Biochemist: The target is a metalloregulator ArsR/SmtB family transcription factor from Pseudomonadota: MDMKQMEKNSAQAVTVLKAMANERRLQILCLLLETELSVGQLSQQLDLSQSALSQHLAWLRRDGLVDTRKEAQTVYYSLKSREVKALIAVLHQLYCE

The starting antibody Fv, numbered sequentially along each chain, is: VH: QVQLQQSGAELVRPGTSVKISCKASGYNFIRYAMGWVKQRPGHGLEWIGDILPSIGLTNYNEKFKGKATLTADTSSSTAYMQLSSLTSEDSAVYFCATGYLPLKYWGQGTTLTVSS VL: DIQMTQSSSSFSVSLGDRTTITCKASEDVYGVVAWFQQKPGNAPRLLISGFGKLQTGVPSRFSGSGSGKDYTLSITSLQTEDVATYYCQQSFVKPITFGGGTKLEIK

Computed backbone of the complex, before any changes:
Amino acid sequence: MDMKQMEKNSAQAVTVLKAMANERRLQILCLLLETELSVGQLSQQLDLSQSALSQHLAWLRRDGLVDTRKEAQTVYYSLKSREVKALIAVLHQLYCE
Amino acid sequence: QVQLQQSGAELVRPGTSVKISCKASGYNFIRYAMGWVKQRPGHGLEWIGDILPSIGLTNYNEKFKGKATLTADTSSSTAYMQLSSLTSEDSAVYFCATGYLPLKYWGQGTTLTVSS
Amino acid sequence: DIQMTQSSSSFSVSLGDRTTITCKASEDVYGVVAWFQQKPGNAPRLLISGFGKLQTGVPSRFSGSGSGKDYTLSITSLQTEDVATYYCQQSFVKPITFGGGTKLEIK
Repeated sequence: MDMKQMEKNSAQAVTVLKAMANERRLQILCLLLETELSVGQLSQQLDLSQSALSQHLAWLRRDGLVDTRKEAQTVYYSLKSREVKALIAVLHQLYCE
Repeated sequence: QVQLQQSGAELVRPGTSVKISCKASGYNFIRYAMGWVKQRPGHGLEWIGDILPSIGLTNYNEKFKGKATLTADTSSSTAYMQLSSLTSEDSAVYFCATGYLPLKYWGQGTTLTVSS
Repeated sequence: DIQMTQSSSSFSVSLGDRTTITCKASEDVYGVVAWFQQKPGNAPRLLISGFGKLQTGVPSRFSGSGSGKDYTLSITSLQTEDVATYYCQQSFVKPITFGGGTKLEIK
């Protein structure tokens, strides 16, 4: 891997790590390990208002940690990639037992 | 300490249904999924599915859709699995287990025997 | 679905010997593989969780390693209480799947 590719990969990793550096966003990502969840389902699990939760989800989506799909009038969130899922699985294993 | 106490052994006839219970204690029951696993002699372990009690969200292994129905009663911290249209292929030990990465805490198992 | 394959269904091993049990995933599971010990009449007991993490109360002679699709459980000095069936499990994606099991016996 040349130095230009290493710099691009590091910038992507830093973006992911910065998006994860919040207790609520990390909790959201851990819940999404198991299955996709709607905003309402996440709000119920986290005891967090839907407006506050939506701000965190917008951050996670902007930075490429989650994806959405729409079914009727409900939006479901899931982890965007296997790489994000693997990273969250490590953290879950180390801290969420 | 986490404890999962399952209901006792069942001897039932083909074509009937059975409901196995799993009473949980020692953790926040509603916040963590409860899984179910089937074990037949010589066939290893098969994950049936799980339920998240707080919202009733279920995930089923495709093999068990239509066979198993998972429910939970949050007031009693008890998960249930109903098995329908029983055949001899359903004779097995069934475990409840909690945890996802991996299934960490297991009930003692419930032996189901389907005999005509 | 991700298949987990344990190629050996049983081993006969001498006391005090080192043994390894292997598990192959049909797809990359990124280290999210656990190992269970099961003795007749009992529920499976978690020994090693994802990324080789040894569980509390499990002897240090047990270790887990591997990456990608290939994972191993090692027992460095076999004891009589280690006679059991061992299962690998992936939980990276649902459905959660198990290997077919490997029974350890004493020669």

Structural biologist: Every structure and outcome here is a computed prediction, with nothing measured in a lab.

Biochemist: What do light-chain G50T, F51L and F92G do?

Structural biologist: The modelled interaction gets much weaker, with no reliable placement. Originally, light-chain Gly50 grazes target Gln93, Phe51 covers target Ala89, Val90 and Gln93, and Phe92 lies against target Arg82, Lys85 and Ala86. Losing both rings may uncover that helix.

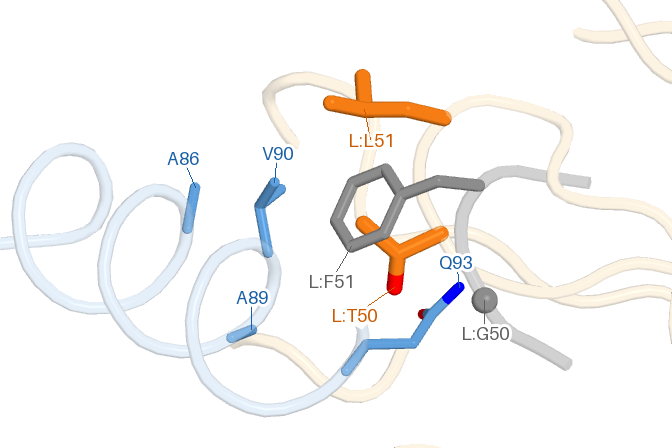
Light-chain F51L and G50T by target Ala89, Val90 and Gln93, with old side chains gray, new ones orange and target residues blue. In every panel, a dashed line is a polar contact in that particular model; the text goes by what most predictions agree on, which may be fewer bonds.

Biochemist: And heavy-chain L101I with light-chain E27F and F92Y?

Structural biologist: They are predicted to diminish binding sharply, and the pose is uncertain. Phenylalanine cannot keep light-chain Glu27's salt bridge to target Arg82, and isoleucine may fit differently where heavy-chain Leu101 meets target Leu33, Ala89 and His92.

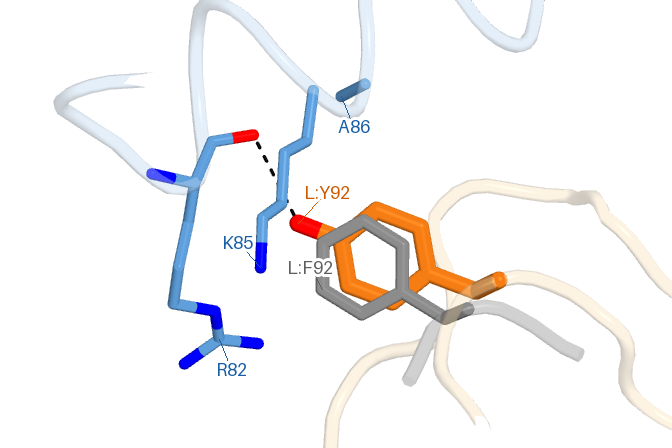
Light-chain F92Y by target Arg82, Lys85 and Ala86.

Biochemist: What about heavy-chain S54D and Y100S?

Structural biologist: Predicted binding weakens, leaving no dependable pose. Heavy-chain Ser54 normally hydrogen-bonds to target Gln45, while Tyr100 rests against target Leu33 and Glu34. Serine may be too short to replace that tyrosine.

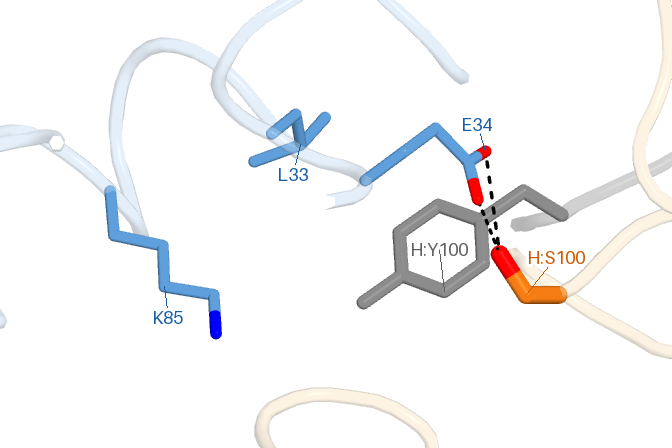
Heavy-chain Y100S by target Leu33, Glu34 and Lys85.

Biochemist: Heavy-chain A33R, L52H and L57Y?

Structural biologist: The modelled interaction gets weaker. The original residues skim target Glu34, skim Gln45 and lean on Thr35, respectively. Larger replacements might crowd this patch, but their arrangement is unresolved.

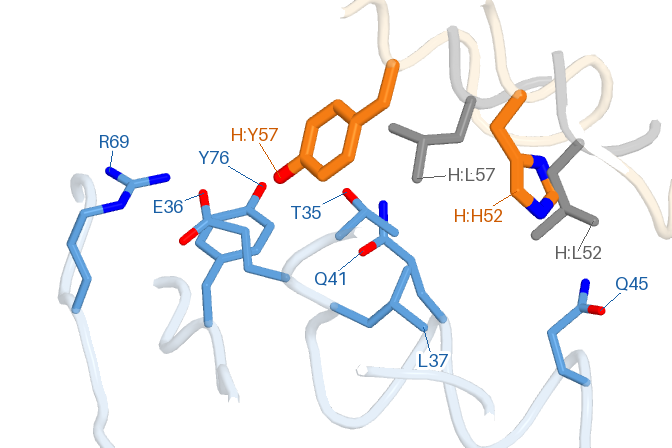
Heavy-chain L57Y and L52H by target Thr35, Gln41 and Gln45.

Biochemist: How does heavy-chain S54V fare with light-chain Y30G?

Structural biologist: Expected binding falls steeply, with no trustworthy pose. Valine lacks serine's hydroxyl for bonding to target Gln45, and glycine removes the CDR-L1 ring that covers target Arg82 and Ala86. Either loss could matter.

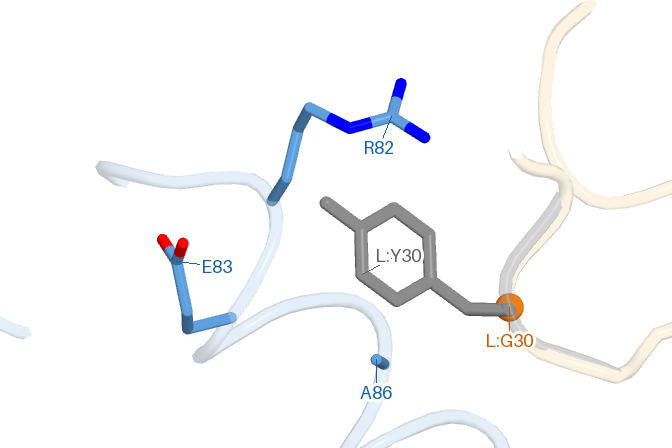
Light-chain Y30G by target Arg82, Glu83 and Ala86.

Biochemist: And heavy-chain K104Q with light-chain F51L and F92P?

Structural biologist: The computed interaction is far weaker, its geometry unsettled. Glutamine gives up heavy-chain Lys104's salt bridge to target Glu97. Two rings also disappear, and proline may distort the CDR-L3 backbone that bonds to target Lys85.

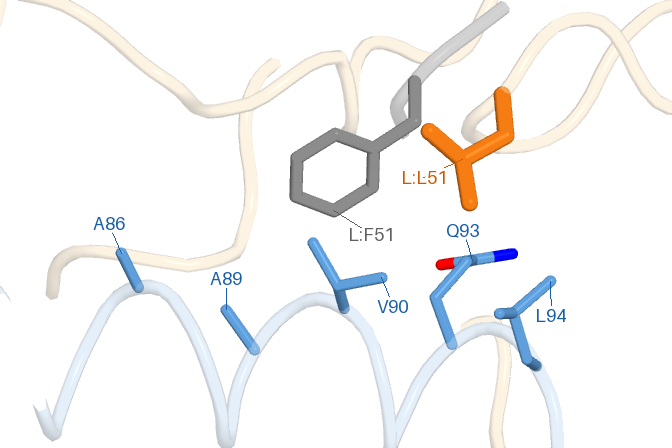
Light-chain F51L by target Ala89, Val90 and Gln93.

Biochemist: What about heavy-chain A33Q with light-chain Y30L and F92L?

Structural biologist: Together they are predicted to boost binding, and this becomes the working design. Heavy-chain Gln33 settles against target Glu34, which alanine hardly reaches. Light-chain Leu30 keeps target Arg82 and Ala86 and adds Glu83, while light-chain Leu92 preserves phenylalanine's contacts, including the backbone hydrogen bond to target Lys85. Leucine apparently supplies enough nonpolar surface at both sites, though no single substitution can take the credit.

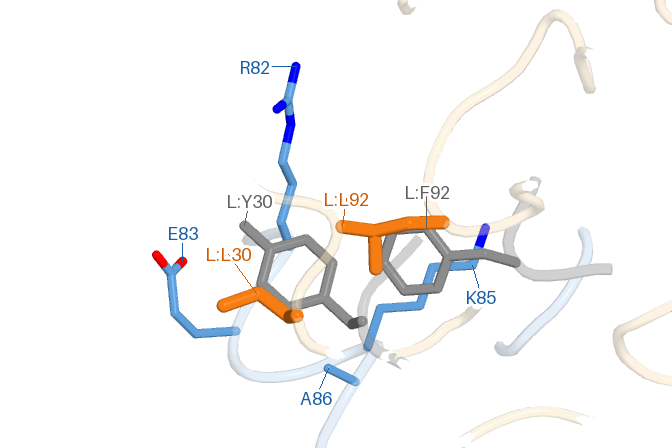
Light-chain F92L and Y30L by target Arg82, Glu83, Lys85 and Ala86.

Biochemist: From there, heavy-chain I55M, G99D and Y100Q?

Structural biologist: Modelled binding diminishes, and the placement becomes doubtful. Heavy-chain Ile55 normally meets target Gln41, and Tyr100 spans target Leu33, Glu34 and His92. Heavy-chain Gly99 lies near that same glutamate, so aspartate there might be repelled.

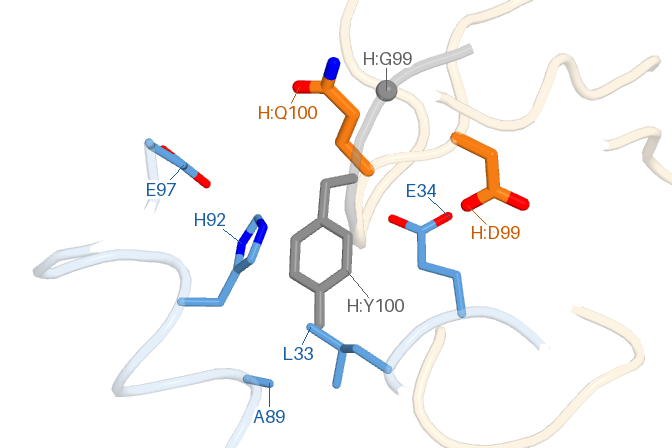
Heavy-chain Y100Q and G99D by target Leu33, Glu34 and His92.

Biochemist: Heavy-chain L101V with light-chain L30I and F51L?

Structural biologist: The modelled interaction gets weaker. Light-chain Ile30 keeps leucine's contacts. Heavy-chain Val101 still touches target Leu33 and light-chain Leu51 still touches target Val90, but both lose target Ala89. So small a residue probably needs partners that reach toward it.

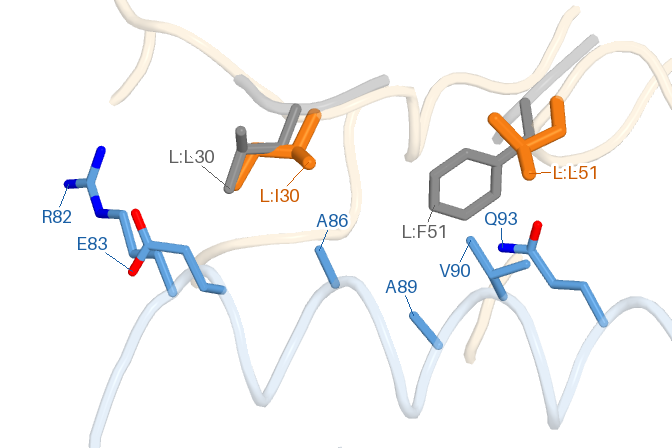
Light-chain L30I and F51L by target Arg82, Ala86, Ala89 and Val90.

Biochemist: What happens with heavy-chain Y100F plus light-chain G50S and V93L?

Structural biologist: They are predicted to diminish binding. The first two preserve their contacts, but light-chain residue 93 shifts from target Arg82 to Lys85, and neighbouring light-chain Leu92 loses its backbone bond to that lysine. That rearrangement may be the cost.

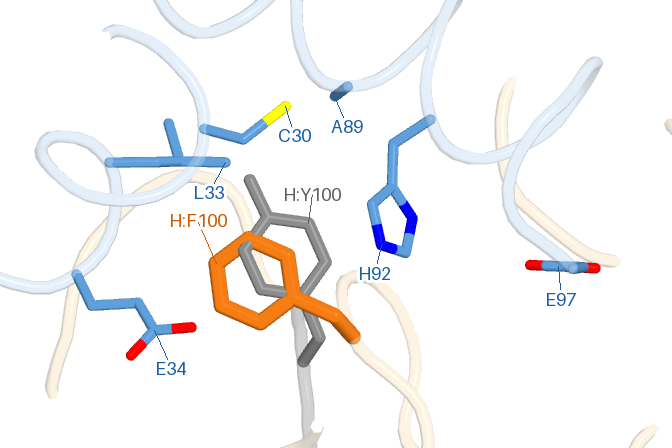
Heavy-chain Y100F by target Leu33, Glu34 and His92.

Biochemist: And heavy-chain N59L and Y100I?

Structural biologist: Predicted binding is about unchanged, so neither is kept. Heavy-chain residue 59 stays peripheral, brushing target Glu34 instead of Thr35. Isoleucine retains tyrosine's contacts with target Leu33, Glu34 and His92, suggesting the ring is dispensable.

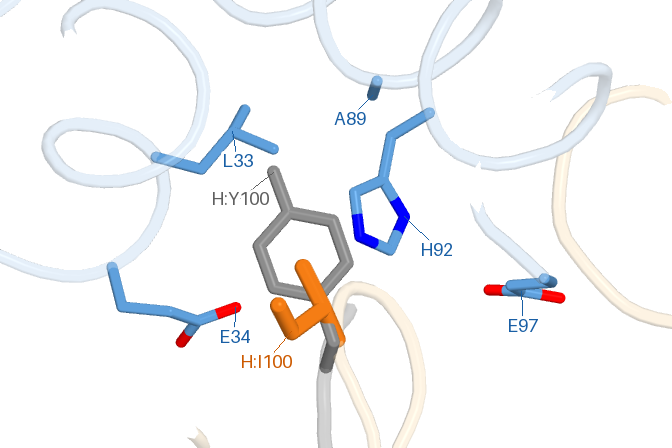
Heavy-chain Y100I by target Leu33, Glu34 and His92.

Biochemist: Heavy-chain L101Q with light-chain G50E?

Structural biologist: The modelled interaction weakens greatly, without a clear pose. Glutamine puts a polar amide where leucine meets nonpolar target Leu33 and Ala89, probably a poor match. Glutamate adds bulk and charge where light-chain Gly50's backbone bonds to target Gln93.

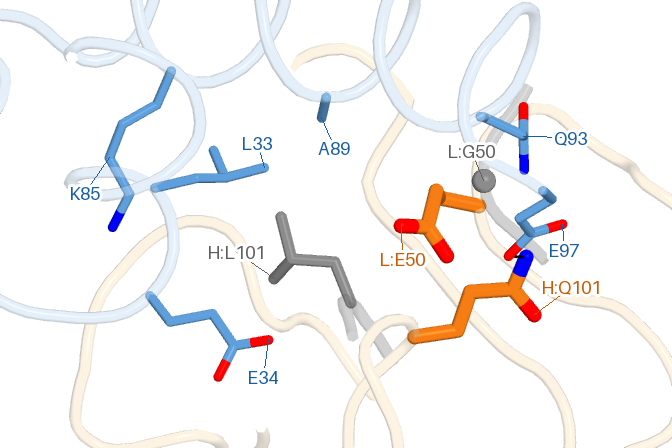
Heavy-chain L101Q and light-chain G50E by target Leu33, Ala89 and Gln93.

Biochemist: What do light-chain V32L, F51W and I96Y do?

Structural biologist: The modelled interaction gets stronger, and all three join the working design. Light-chain Trp51 spans target Ala86 as well as Ala89 and Val90. Light-chain residue 32 moves from target Ala86 to Ala89, and Tyr96 just reaches target Glu34 and Lys85, where isoleucine has no steady contact. Larger nonpolar side chains plausibly cover the helix's small alanines more fully.

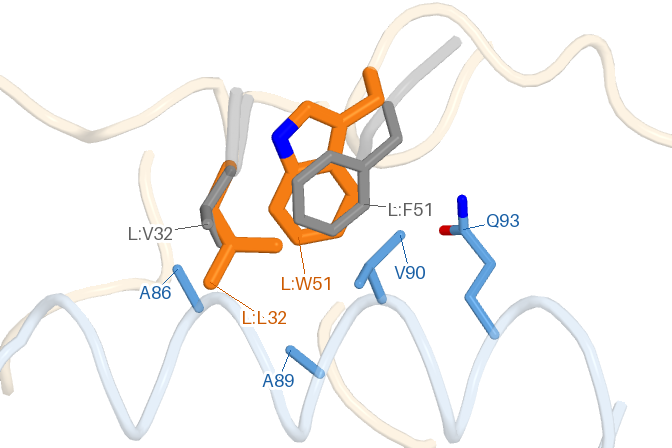
Light-chain F51W and V32L by target Ala86, Ala89 and Val90.

Biochemist: And heavy-chain S54A and G99P with light-chain L30I?

Structural biologist: Expected binding drops heavily, and no pose is convincing. Alanine removes the hydroxyl available to target Gln45, proline may bend CDR-H3 near target Glu34, and isoleucine changes the branching against target Arg82, Glu83 and Ala86.

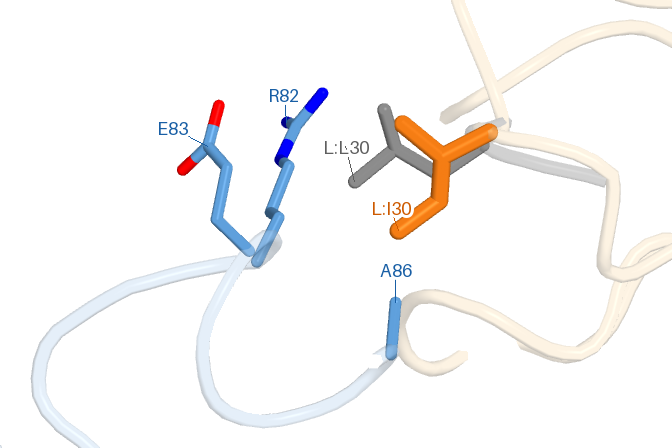
Light-chain L30I, overlaid on the earlier design's pose, by target Arg82, Glu83 and Ala86.

Biochemist: Light-chain K53N and L92E?

Structural biologist: They are predicted to diminish binding greatly, leaving the arrangement uncertain. Light-chain Lys53 bonds to target Gln93's backbone and forms a salt bridge with target Glu97, which asparagine cannot do. Light-chain Leu92 probably uses the hydrocarbon stems of target Arg82 and Lys85, so their positive charges need not favor glutamate there.

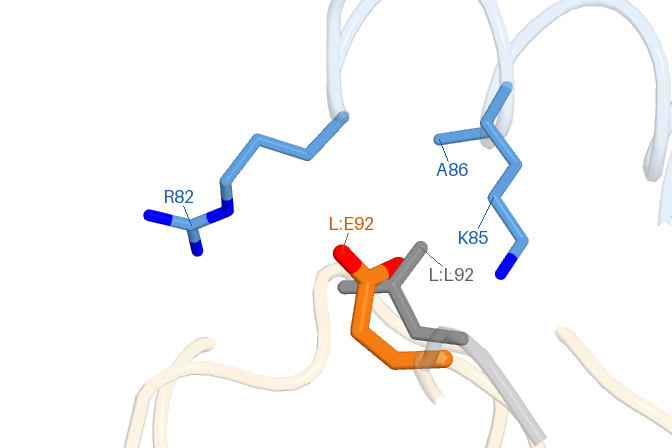
Light-chain L92E by target Arg82, Lys85 and Ala86.

Biochemist: What about heavy-chain I55V and L57V?

Structural biologist: The modelled interaction gets much stronger, making this the working design. In CDR-H2, Val55 keeps target Gln41, while Val57 trades firm contact with target Thr35 for glancing ones there and at Glu36, Leu37 and Gln41. Elsewhere, heavy-chain Gln33 gains a hydrogen bond to target Glu34's backbone, heavy-chain Ser54's backbone bonds to target Gln44, and heavy-chain Leu101 picks up target Ala89. Trimming the loop may let its neighbours seat better.

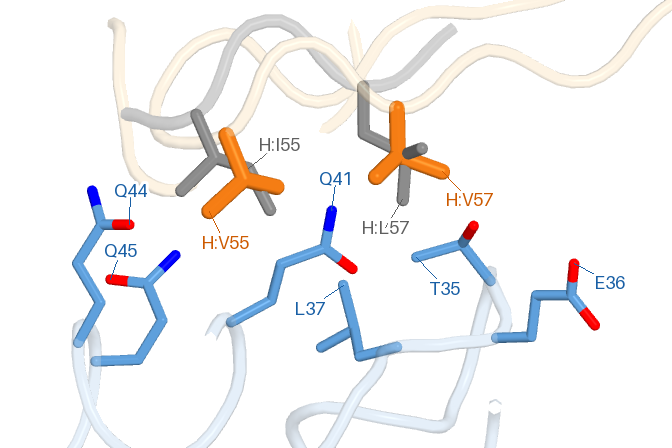
Heavy-chain I55V and L57V by target Thr35, Leu37, Gln41 and Gln44.

Biochemist: Heavy-chain Q33R with light-chain W51I and K53A?

Structural biologist: Predicted binding is far weaker. Heavy-chain Arg33 touches target Glu34 and Thr35 but lacks glutamine's hydrogen bond. Light-chain Ile51 keeps target Val90 and gains Gln93 and Leu94, yet abandons Ala86 and Ala89. Light-chain Ala53 loses target Gln93 and Glu97, and heavy-chain Leu101 also sheds contacts. These losses apparently outweigh the gains.

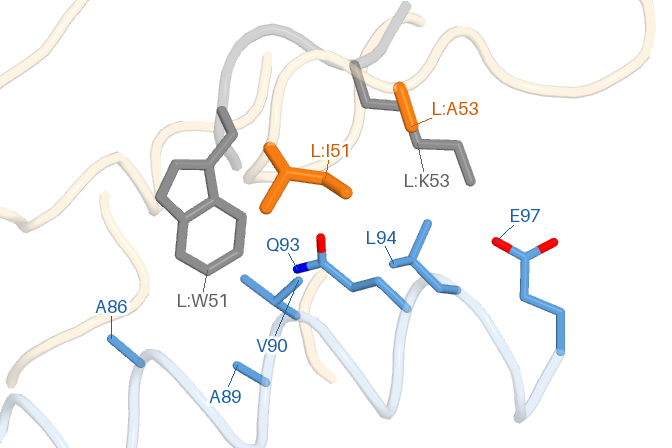
Light-chain W51I and K53A by target Ala86, Ala89, Gln93 and Glu97.

Biochemist: And heavy-chain Y100R with light-chain G50P?

Structural biologist: The computed interaction holds roughly steady, so the working design stays. Arginine keeps target Leu33 and His92 and adds Glu34, while proline preserves the backbone bond to target Gln93. Light-chain Lys94 gains a salt bridge to target Glu34, but heavy-chain Gln33's hydrogen bond and some coverage of target Ala89 disappear, perhaps cancelling the benefit.

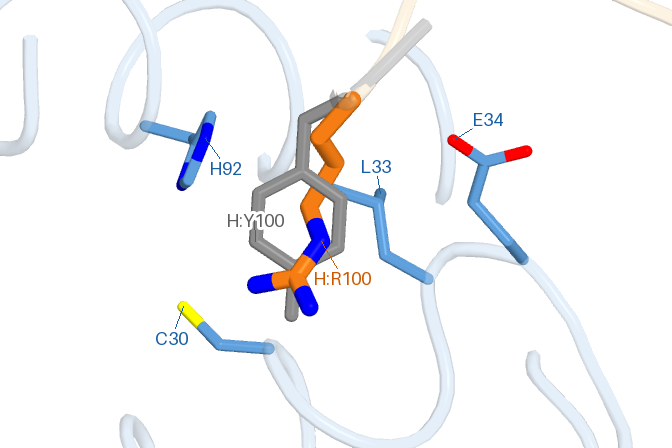
Heavy-chain Y100R by target Leu33, Glu34 and His92.

Biochemist: Which design comes out best overall?

Structural biologist: The one carrying heavy-chain A33Q, I55V and L57V with light-chain Y30L, V32L, F51W, F92L and I96Y. Its modelled interaction is much stronger than the starting design's, and its pose is confidently predicted: VH: QVQLQQSGAELVRPGTSVKISCKASGYNFIRYQMGWVKQRPGHGLEWIGDILPSVGVTNYNEKFKGKATLTADTSSSTAYMQLSSLTSEDSAVYFCATGYLPLKYWGQGTTLTVSS VL: DIQMTQSSSSFSVSLGDRTTITCKASEDVLGLVAWFQQKPGNAPRLLISGWGKLQTGVPSRFSGSGSGKDYTLSITSLQTEDVATYYCQQSLVKPYTFGGGTKLEIK

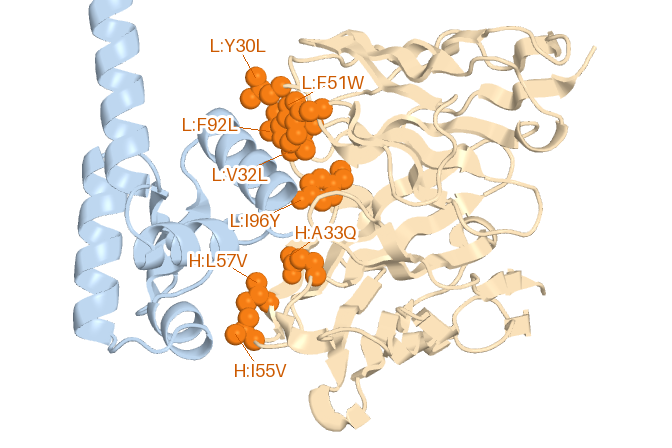
The whole final complex, with the target pale blue, the binder pale orange and side chains that differ from the start as orange spheres.

Biochemist: So what does this target want from a binder?

Structural biologist: The substitutions come in groups, so individual preferences are inferences. The predictions favor broad nonpolar coverage of target Ala86, Ala89 and Val90, from tryptophan at light-chain 51 and leucines at light-chain 32 and heavy-chain 101. Leucines at light-chain 30 and 92 suit the surface around target Arg82.

They also favor keeping salt bridges at either end of that stretch: light-chain Glu27 with target Arg82, and light-chain Lys53 with target Glu97. On the heavy chain, Gln33 and Ser54 supply hydrogen bonds to target Glu34, Gln44 and Gln45, alongside compact valines at 55 and 57. Heavy-chain 100 seems more tolerant, accepting isoleucine or arginine against target Leu33 and His92.

The predictions argue against shrinking light-chain 51, replacing heavy-chain Leu101 or Gly99, putting arginine at heavy-chain 33, removing the salt bridges, or making light-chain 92 acidic just because basic target residues lie nearby.